# Mutating a minibinder against a barstar domain protein

The target was a bacterial barstar (barnase inhibitor) domain-containing protein.

Target sequence: MTQATIISIPSDRIHDWDSFHRVFQEVLGFPDFYGCNMDAWIDCMTYVDDPDAGLSSITVAKGEVLILRIDHADALQRRCPEQYRALVECSAFVNQRRDKPGESPVLALMLGGWF

Starting binder: SKKKLTDAEKEEAYEFLVKEIMRLGTKGKEEPPGMRAARQANLKVLLMALGDDKLIELAEMIRKAANNLSDEEEAELFAELIQIIVEEAEKAAQ

Backbone model:
């Protein structure tokens, strides 16, 4: 049985790129030097199973999946279409980067609402 | 931290999976191509993470829903998802 940890992202606080990055930085504990761009977001999420990387305060064990729960993701998509698309596409890219021997997918999404 | 999902969390994830799978079958045609592929990939990871005894029940629901699809590409997606669910359920049963 794969172990998982669910973290809720308060999507009602996201209304532009600045708030997108601030919310993720606050909730997942990205470091003070976080670059507030999607390349930085991808790096932080890619290593969420490596606490020694120092890229997130929230970590999971090797073989475990971090599940991002986003209630009202339908409203997020309407309000912030660019951020919503980046969230979905970059999450898939994080797992794609981990498609190597000895690594496993680390990130999953629960996008709530009525699309 | 190492933790298992609670029964309530699993039920919520199950309801999300059913809704998202149905959405992939009915709405993917108007999305950018990269968006649809990303949603499919993310769904497969969520299915992998949930591996429990409800996966067989989920697969049967998806198979019944897929019988009404006319799009071969969508039907292939559902068949692939069902195969993943069965594989995860078999691992969970060990």

All structures and binding effects described here were computed, and none was measured.

## Round 1: K10R/M35F

K10R/M35F was predicted to strengthen binding. In the binder's helix 2, M35 had rested against target Y84, R85 and V88, and phenylalanine kept those neighbors while also reaching E89. Position 10, in helix 1, made no lasting contact as either lysine or arginine. The aromatic ring may have covered the target helix more fully, although neither mutation was tested alone. This variant became the parent sequence.

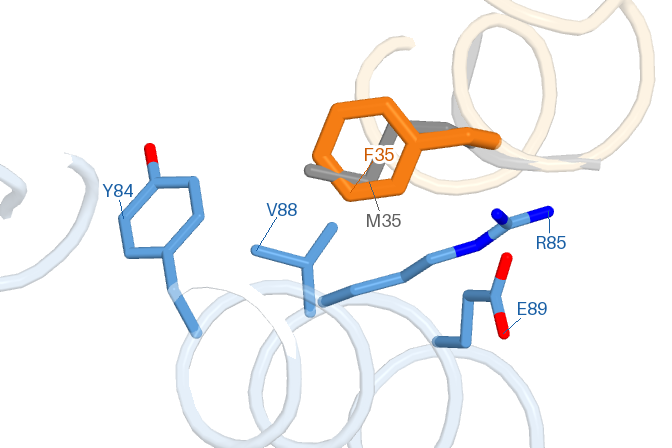
M35F, with the old side chain in gray, the new one in orange, and target Y84, R85, V88 and E89 in blue. Dashes in these pictures mark polar contacts in a single prediction; the text goes by what most predictions agree on, which may be fewer bonds.

## Round 2: K4W/N42V

The pair K4W/N42V was computed to be highly unfavorable. Binder K4, in the N-terminal loop, had only grazed target M1 and Q3. N42, in helix 2, had lain against target A92 and hydrogen-bonded to the backbone of V88 and A92. The variant could not be placed reliably on the target. A valine side chain cannot form hydrogen bonds, which made N42V the likelier cause, but this round could not separate the mutations.

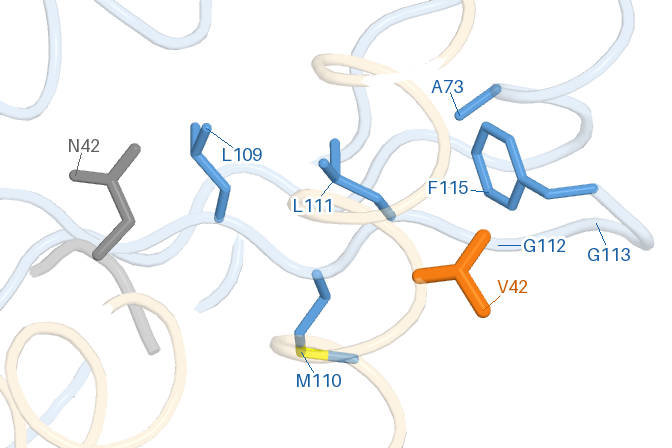
N42V laid onto the parent's pose, near target L109, M110, L111 and F115.

## Round 3: R39Y

R39Y was predicted to be harmless, with no real gain. The helix 2 arginine had brushed target V88, whereas tyrosine settled against V88 and L111. Elsewhere, binder E12 gained contact with target M110, binder R23 lost target F115, and binder N42 leaned on target L109 instead of A92. These exchanges may have canceled out, and the mutation was not kept.

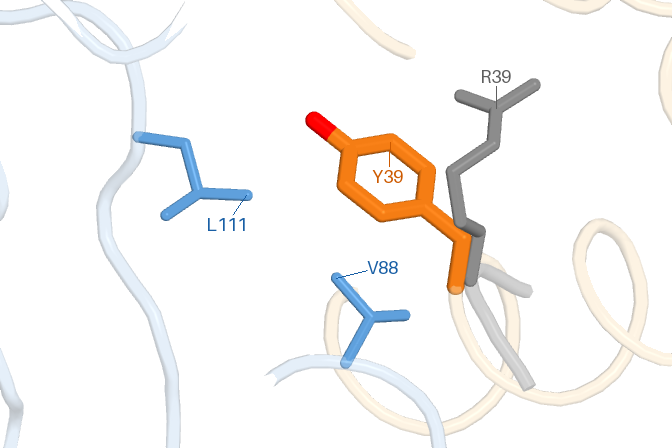
R39Y beside target V88 and L111.

## Round 4: F16A/N42T

Together, F16A/N42T was expected to hurt badly. In helix 1, F16 had covered target M110, L111 and G112, while alanine found no stable partner. The binder took a different pose, with T42 against target A108 and L109 and without the asparagine's hydrogen bonds. The lost aromatic surface, the lost bonds or both could have been responsible.

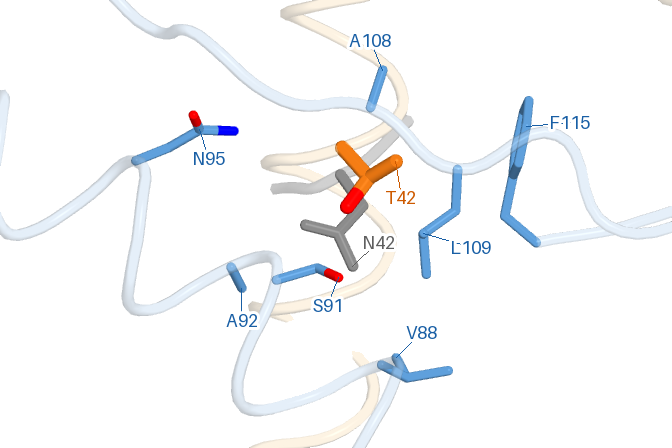
N42T among target V88, A92, A108 and L109.

## Round 5: K3S

The prediction for K3S was essentially no change. This binder loop residue skimmed target Q3 and A4 as lysine, and also T5 and E64 as serine. Such faint contacts probably contributed little, and the parent sequence stayed as it was.

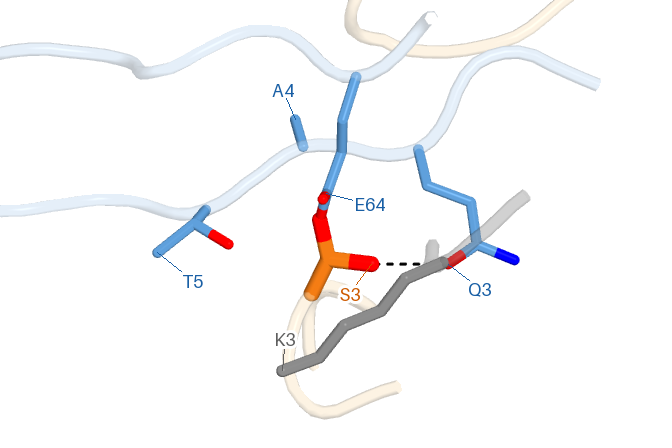
K3S near target Q3, A4, T5 and E64, with the old binder laid onto the new pose.

## Round 6: V45L

V45L was predicted to weaken binding. The helix 2 valine had fitted against target V65 and P105, and leucine added A108. Along the same helix, however, A38 lost contact with target V88 and E89, and N42 traded its hydrogen bond to the target's V88 backbone for one to L109. The longer side chain may have nudged the helix out of its seat.

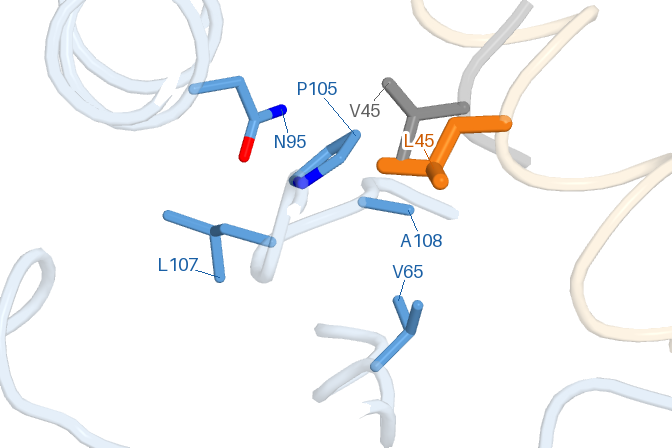
V45L with target V65, P105 and A108.

## Round 7: N42K

On its own, N42K was predicted to be severely damaging. No dependable bound pose emerged. Asparagine's short amide had reached the backbone of target V88 and A92, and lysine was probably too long to do the same and too costly to bury with its charge. Changing this position alone was enough to disrupt the modeled complex.

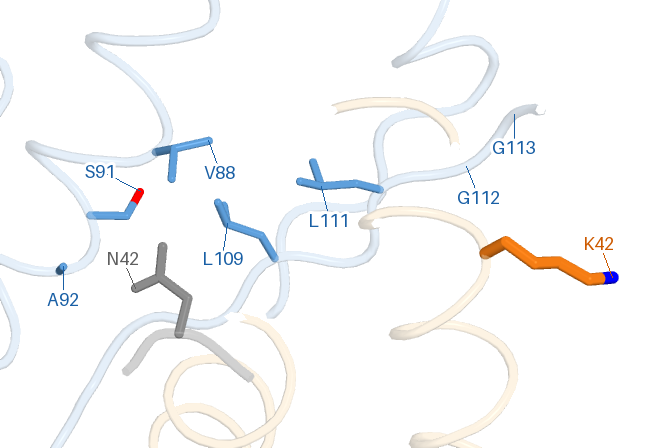
N42K laid onto the parent's pose, near target V88, S91, A92 and L109.

## Round 8: K3E/N42T

K3E/N42T was computed to be very unfavorable. Binder E3 gave up the lysine's light contact with target Q3 and A4. T42 met target A108, L109 and F115, again without the asparagine's hydrogen bonds. The pose shifted, taking binder L5 and E9 off the target's first strand and bringing binder R39, F78 and I82 toward target W114 and F115. Since position 3 had tolerated serine, N42T was the likelier cause, though an effect of the new negative charge could not be excluded.

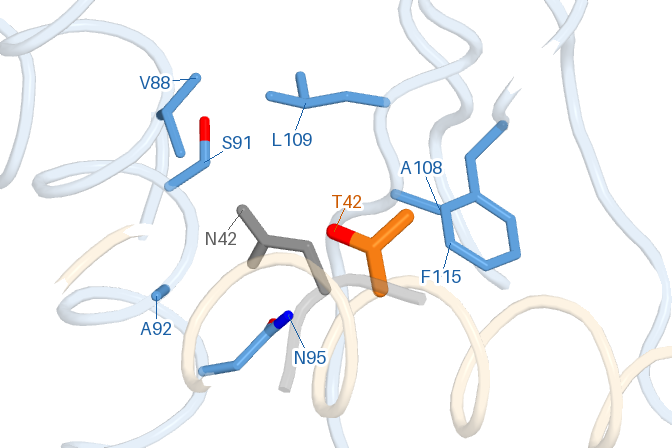
N42T with target V88, A92, A108, L109 and F115.

## Round 9: L46V

L46V was predicted to be tolerated. The helix 2 leucine had nestled against target I67, A108 and M110, while valine met F115 in a shifted pose. Binder L5 and E9 left the target's first strand, but binder M22 and R39 reached target W114, and binder N42 gained a hydrogen bond to the target's L109 backbone. The new contacts may have offset the losses. The parent sequence kept leucine.

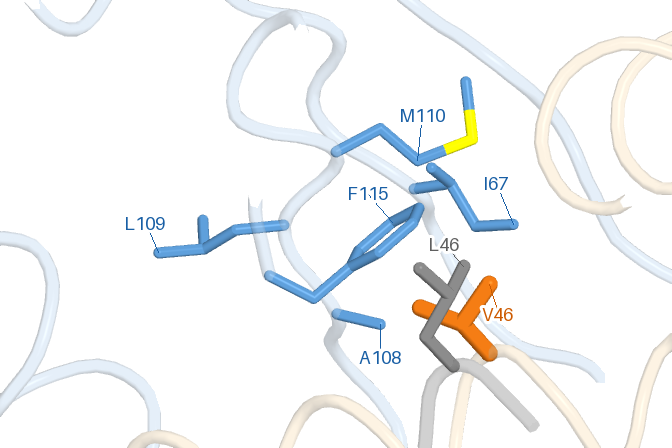
L46V with target I67, A108, M110 and F115.

## Round 10: A41L

A41L was expected neither to help nor to hurt. Alanine in helix 2 had scarcely reached target A92, whereas leucine lay against A92 and Q96, and binder M48 picked up target P105. There seemed to be room for a larger side chain but little reward for it, so alanine stayed.

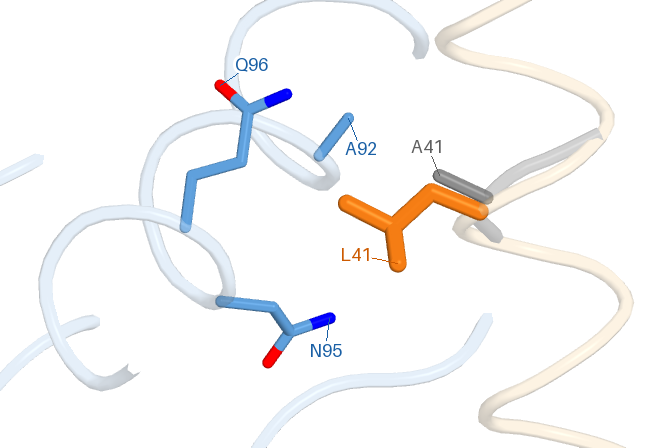
A41L beside target A92, N95 and Q96.

## Round 11: K4W

Alone, K4W was predicted to be harmless. Tryptophan turned the binder loop's glancing contact into fuller contact with target M1, T2 and Q3, perhaps to little effect because chain ends tend to be mobile. It was not carried forward, but the result pointed to N42V as the source of the large loss in round 2.

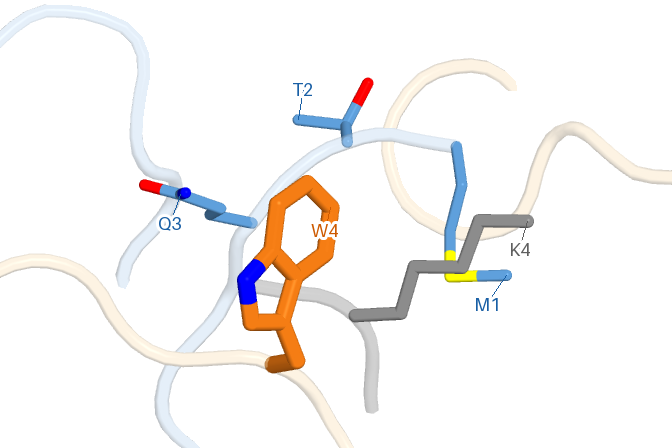
K4W next to target M1, T2 and Q3.

## Round 12: L46E

L46E was predicted to weaken binding drastically. Leucine had faced the nonpolar target residues I67, A108 and M110, and with glutamate no trustworthy pose was found. Given that valine had been tolerated, the problem was probably the cost of burying a charge against a hydrophobic surface.

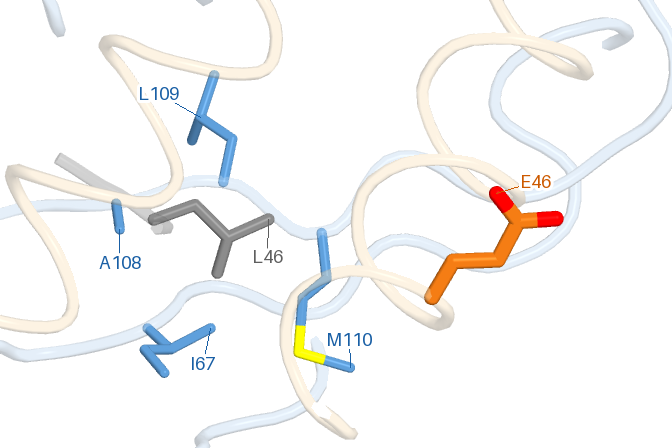
L46E laid onto the parent's pose, facing target I67, A108, L109 and M110.

## Round 13: G51P

G51P was computed to be favorable. Both residues, in the loop after helix 2, made only faint contact with target M1, so local contacts did not explain the gain. The pose shifted: binder L5 and E9 left the target's first strand, binder M48 met target P105, and I82 and V86 of helix 4 met target F115 and M110, respectively. Proline restricts the backbone and may have stiffened the loop in a useful shape. The mutation joined the parent sequence.

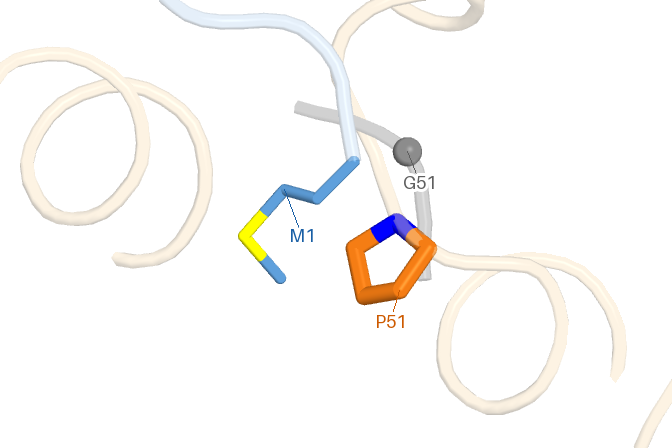
G51P near target M1.

## Round 14: A49V

A49V was expected to help. Near the end of helix 2, alanine had only brushed target T2, while valine reached V65 on a target strand. A somewhat larger hydrophobic side chain plausibly filled a gap there. This variant became the new parent sequence.

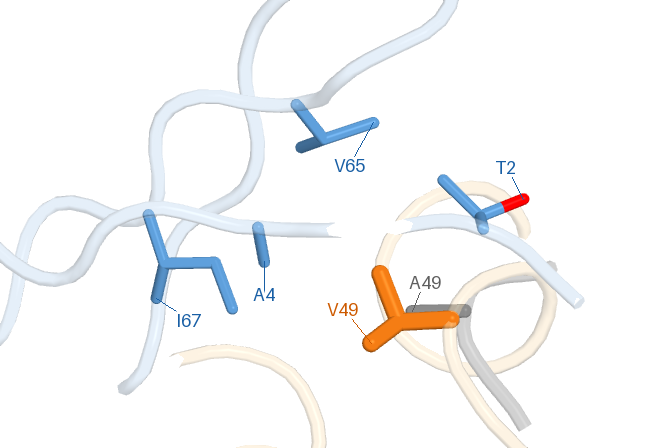
A49V with target T2, A4, V65 and I67.

## Round 15: F35L

For F35L, the computed effect was neutral. Leucine kept the ring's contacts with target R85 and V88, lost Y84, and made a backbone hydrogen bond to E89. The pose shifted, returning the binder's N-terminal loop to the target while binder V49, V86 and E90 lost contact with target V65, M110 and I6, respectively. An aromatic ring thus seemed dispensable in this background, though the parent sequence retained it.

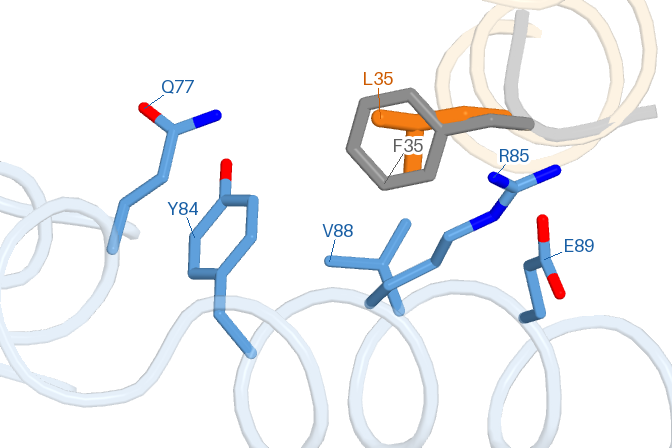
F35L beside target Y84, R85, V88 and E89.

## Round 16: E90L

E90L was predicted to be tolerated, without benefit. In helix 4, glutamate had rested on target I6 and formed a salt bridge with R69, whereas leucine only skimmed I6, R69 and M110. Salt bridges exposed to water often contribute little, which may have been true here. The mutation was not adopted.

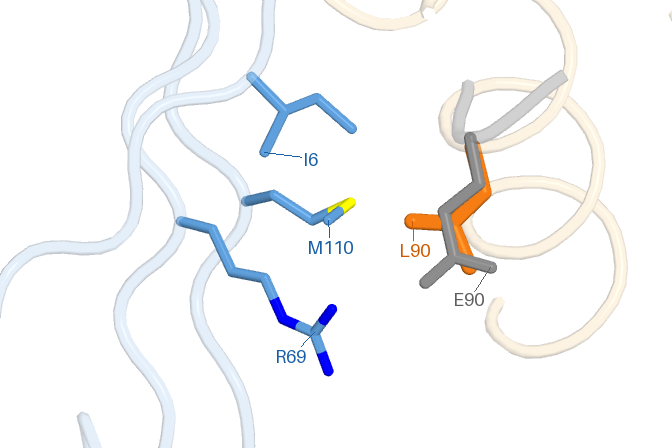
E90L near target I6, R69 and M110.

## Round 17: E90K

The charge reversal E90K left predicted binding about the same. Lysine lost the contacts with target I6 and R69 and found no steady replacement. In a shifted pose, binder L5 and E9 returned to the target's first strand, while binder N42 lost its hydrogen bonds to target V88 and A92. The neutral result suggested that those particular bonds were not the whole reason asparagine mattered. The parent sequence was unchanged.

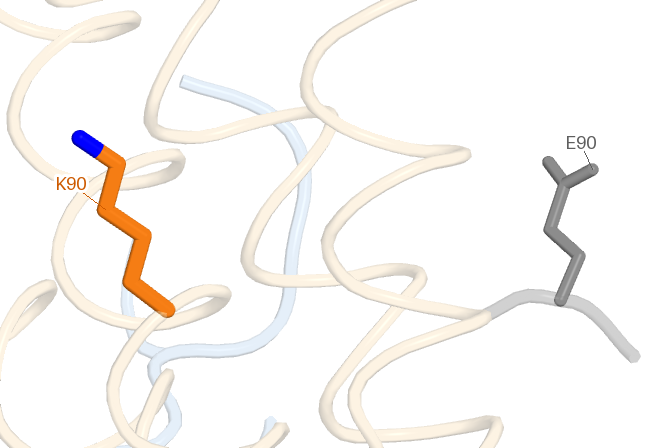
E90K, with the old binder laid onto the new pose and no target residue close enough to draw.

## Round 18: A38T

A38T was predicted to be very harmful. The helix 2 alanine had sat against target V88 and E89, while threonine contacted V88 and A92. Binder F35 lost target Y84, and binder N42 switched its hydrogen bonding from the target backbone at V88 and A92 to L109. The bulkier, branched side chain probably did not fit where the two helices came close, and it was not kept.

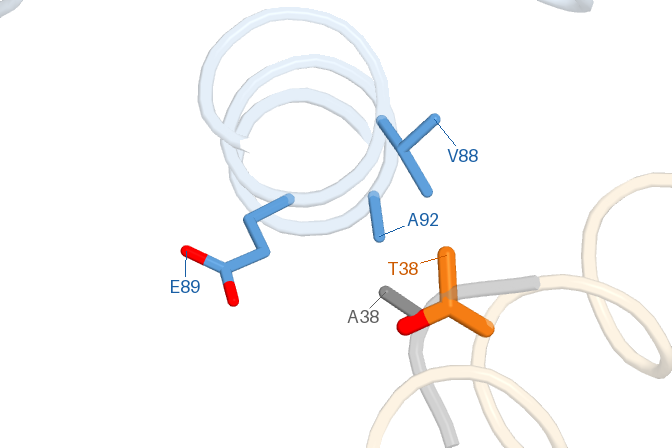
A38T against target V88, E89 and A92.

## The final design and what the target favors

The best design was the round 14 variant, carrying K10R/M35F/A49V/G51P. It was predicted to bind far better than the start, and its interface was modeled with confidence.

Final sequence: SKKKLTDAEREEAYEFLVKEIMRLGTKGKEEPPGFRAARQANLKVLLMVLPDDKLIELAEMIRKAANNLSDEEEAELFAELIQIIVEEAEKAAQ

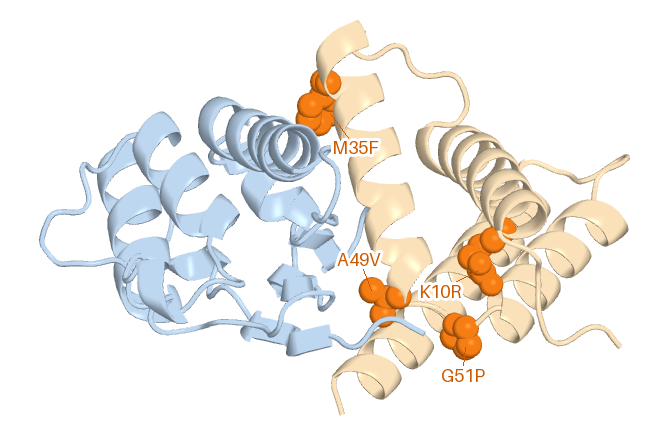
The final complex, with the target in pale blue, the binder in pale orange, and side chains that differ from the start as orange spheres.

The predictions favored an interface carried by the binder's helix 2, with asparagine at position 42 facing the target backbone at V88 and A92. Every variant that replaced it, whether with valine, threonine or lysine, fared far worse. Nearby, they favored compact side chains: alanine over threonine at 38, against target V88 and E89, and valine over leucine at 45, near target P105.

Around that center, the predictions favored hydrophobic residues: phenylalanine or leucine at 35 against target R85 and V88, leucine or valine at 46, and valine at 49 against target V65. Proline was preferred to glycine at 51 in the following loop. Helix 4 added contacts through F78, I82 and V86 with target W114, F115 and M110, although those binder positions were never mutated.

Binder positions 3, 4, 39, 41 and 90 accepted single substitutions with no predicted gain, even when contacts were added. The changes to avoid, by these predictions, were replacing N42, adding bulk at 38 or 45, and putting a negative charge at 46.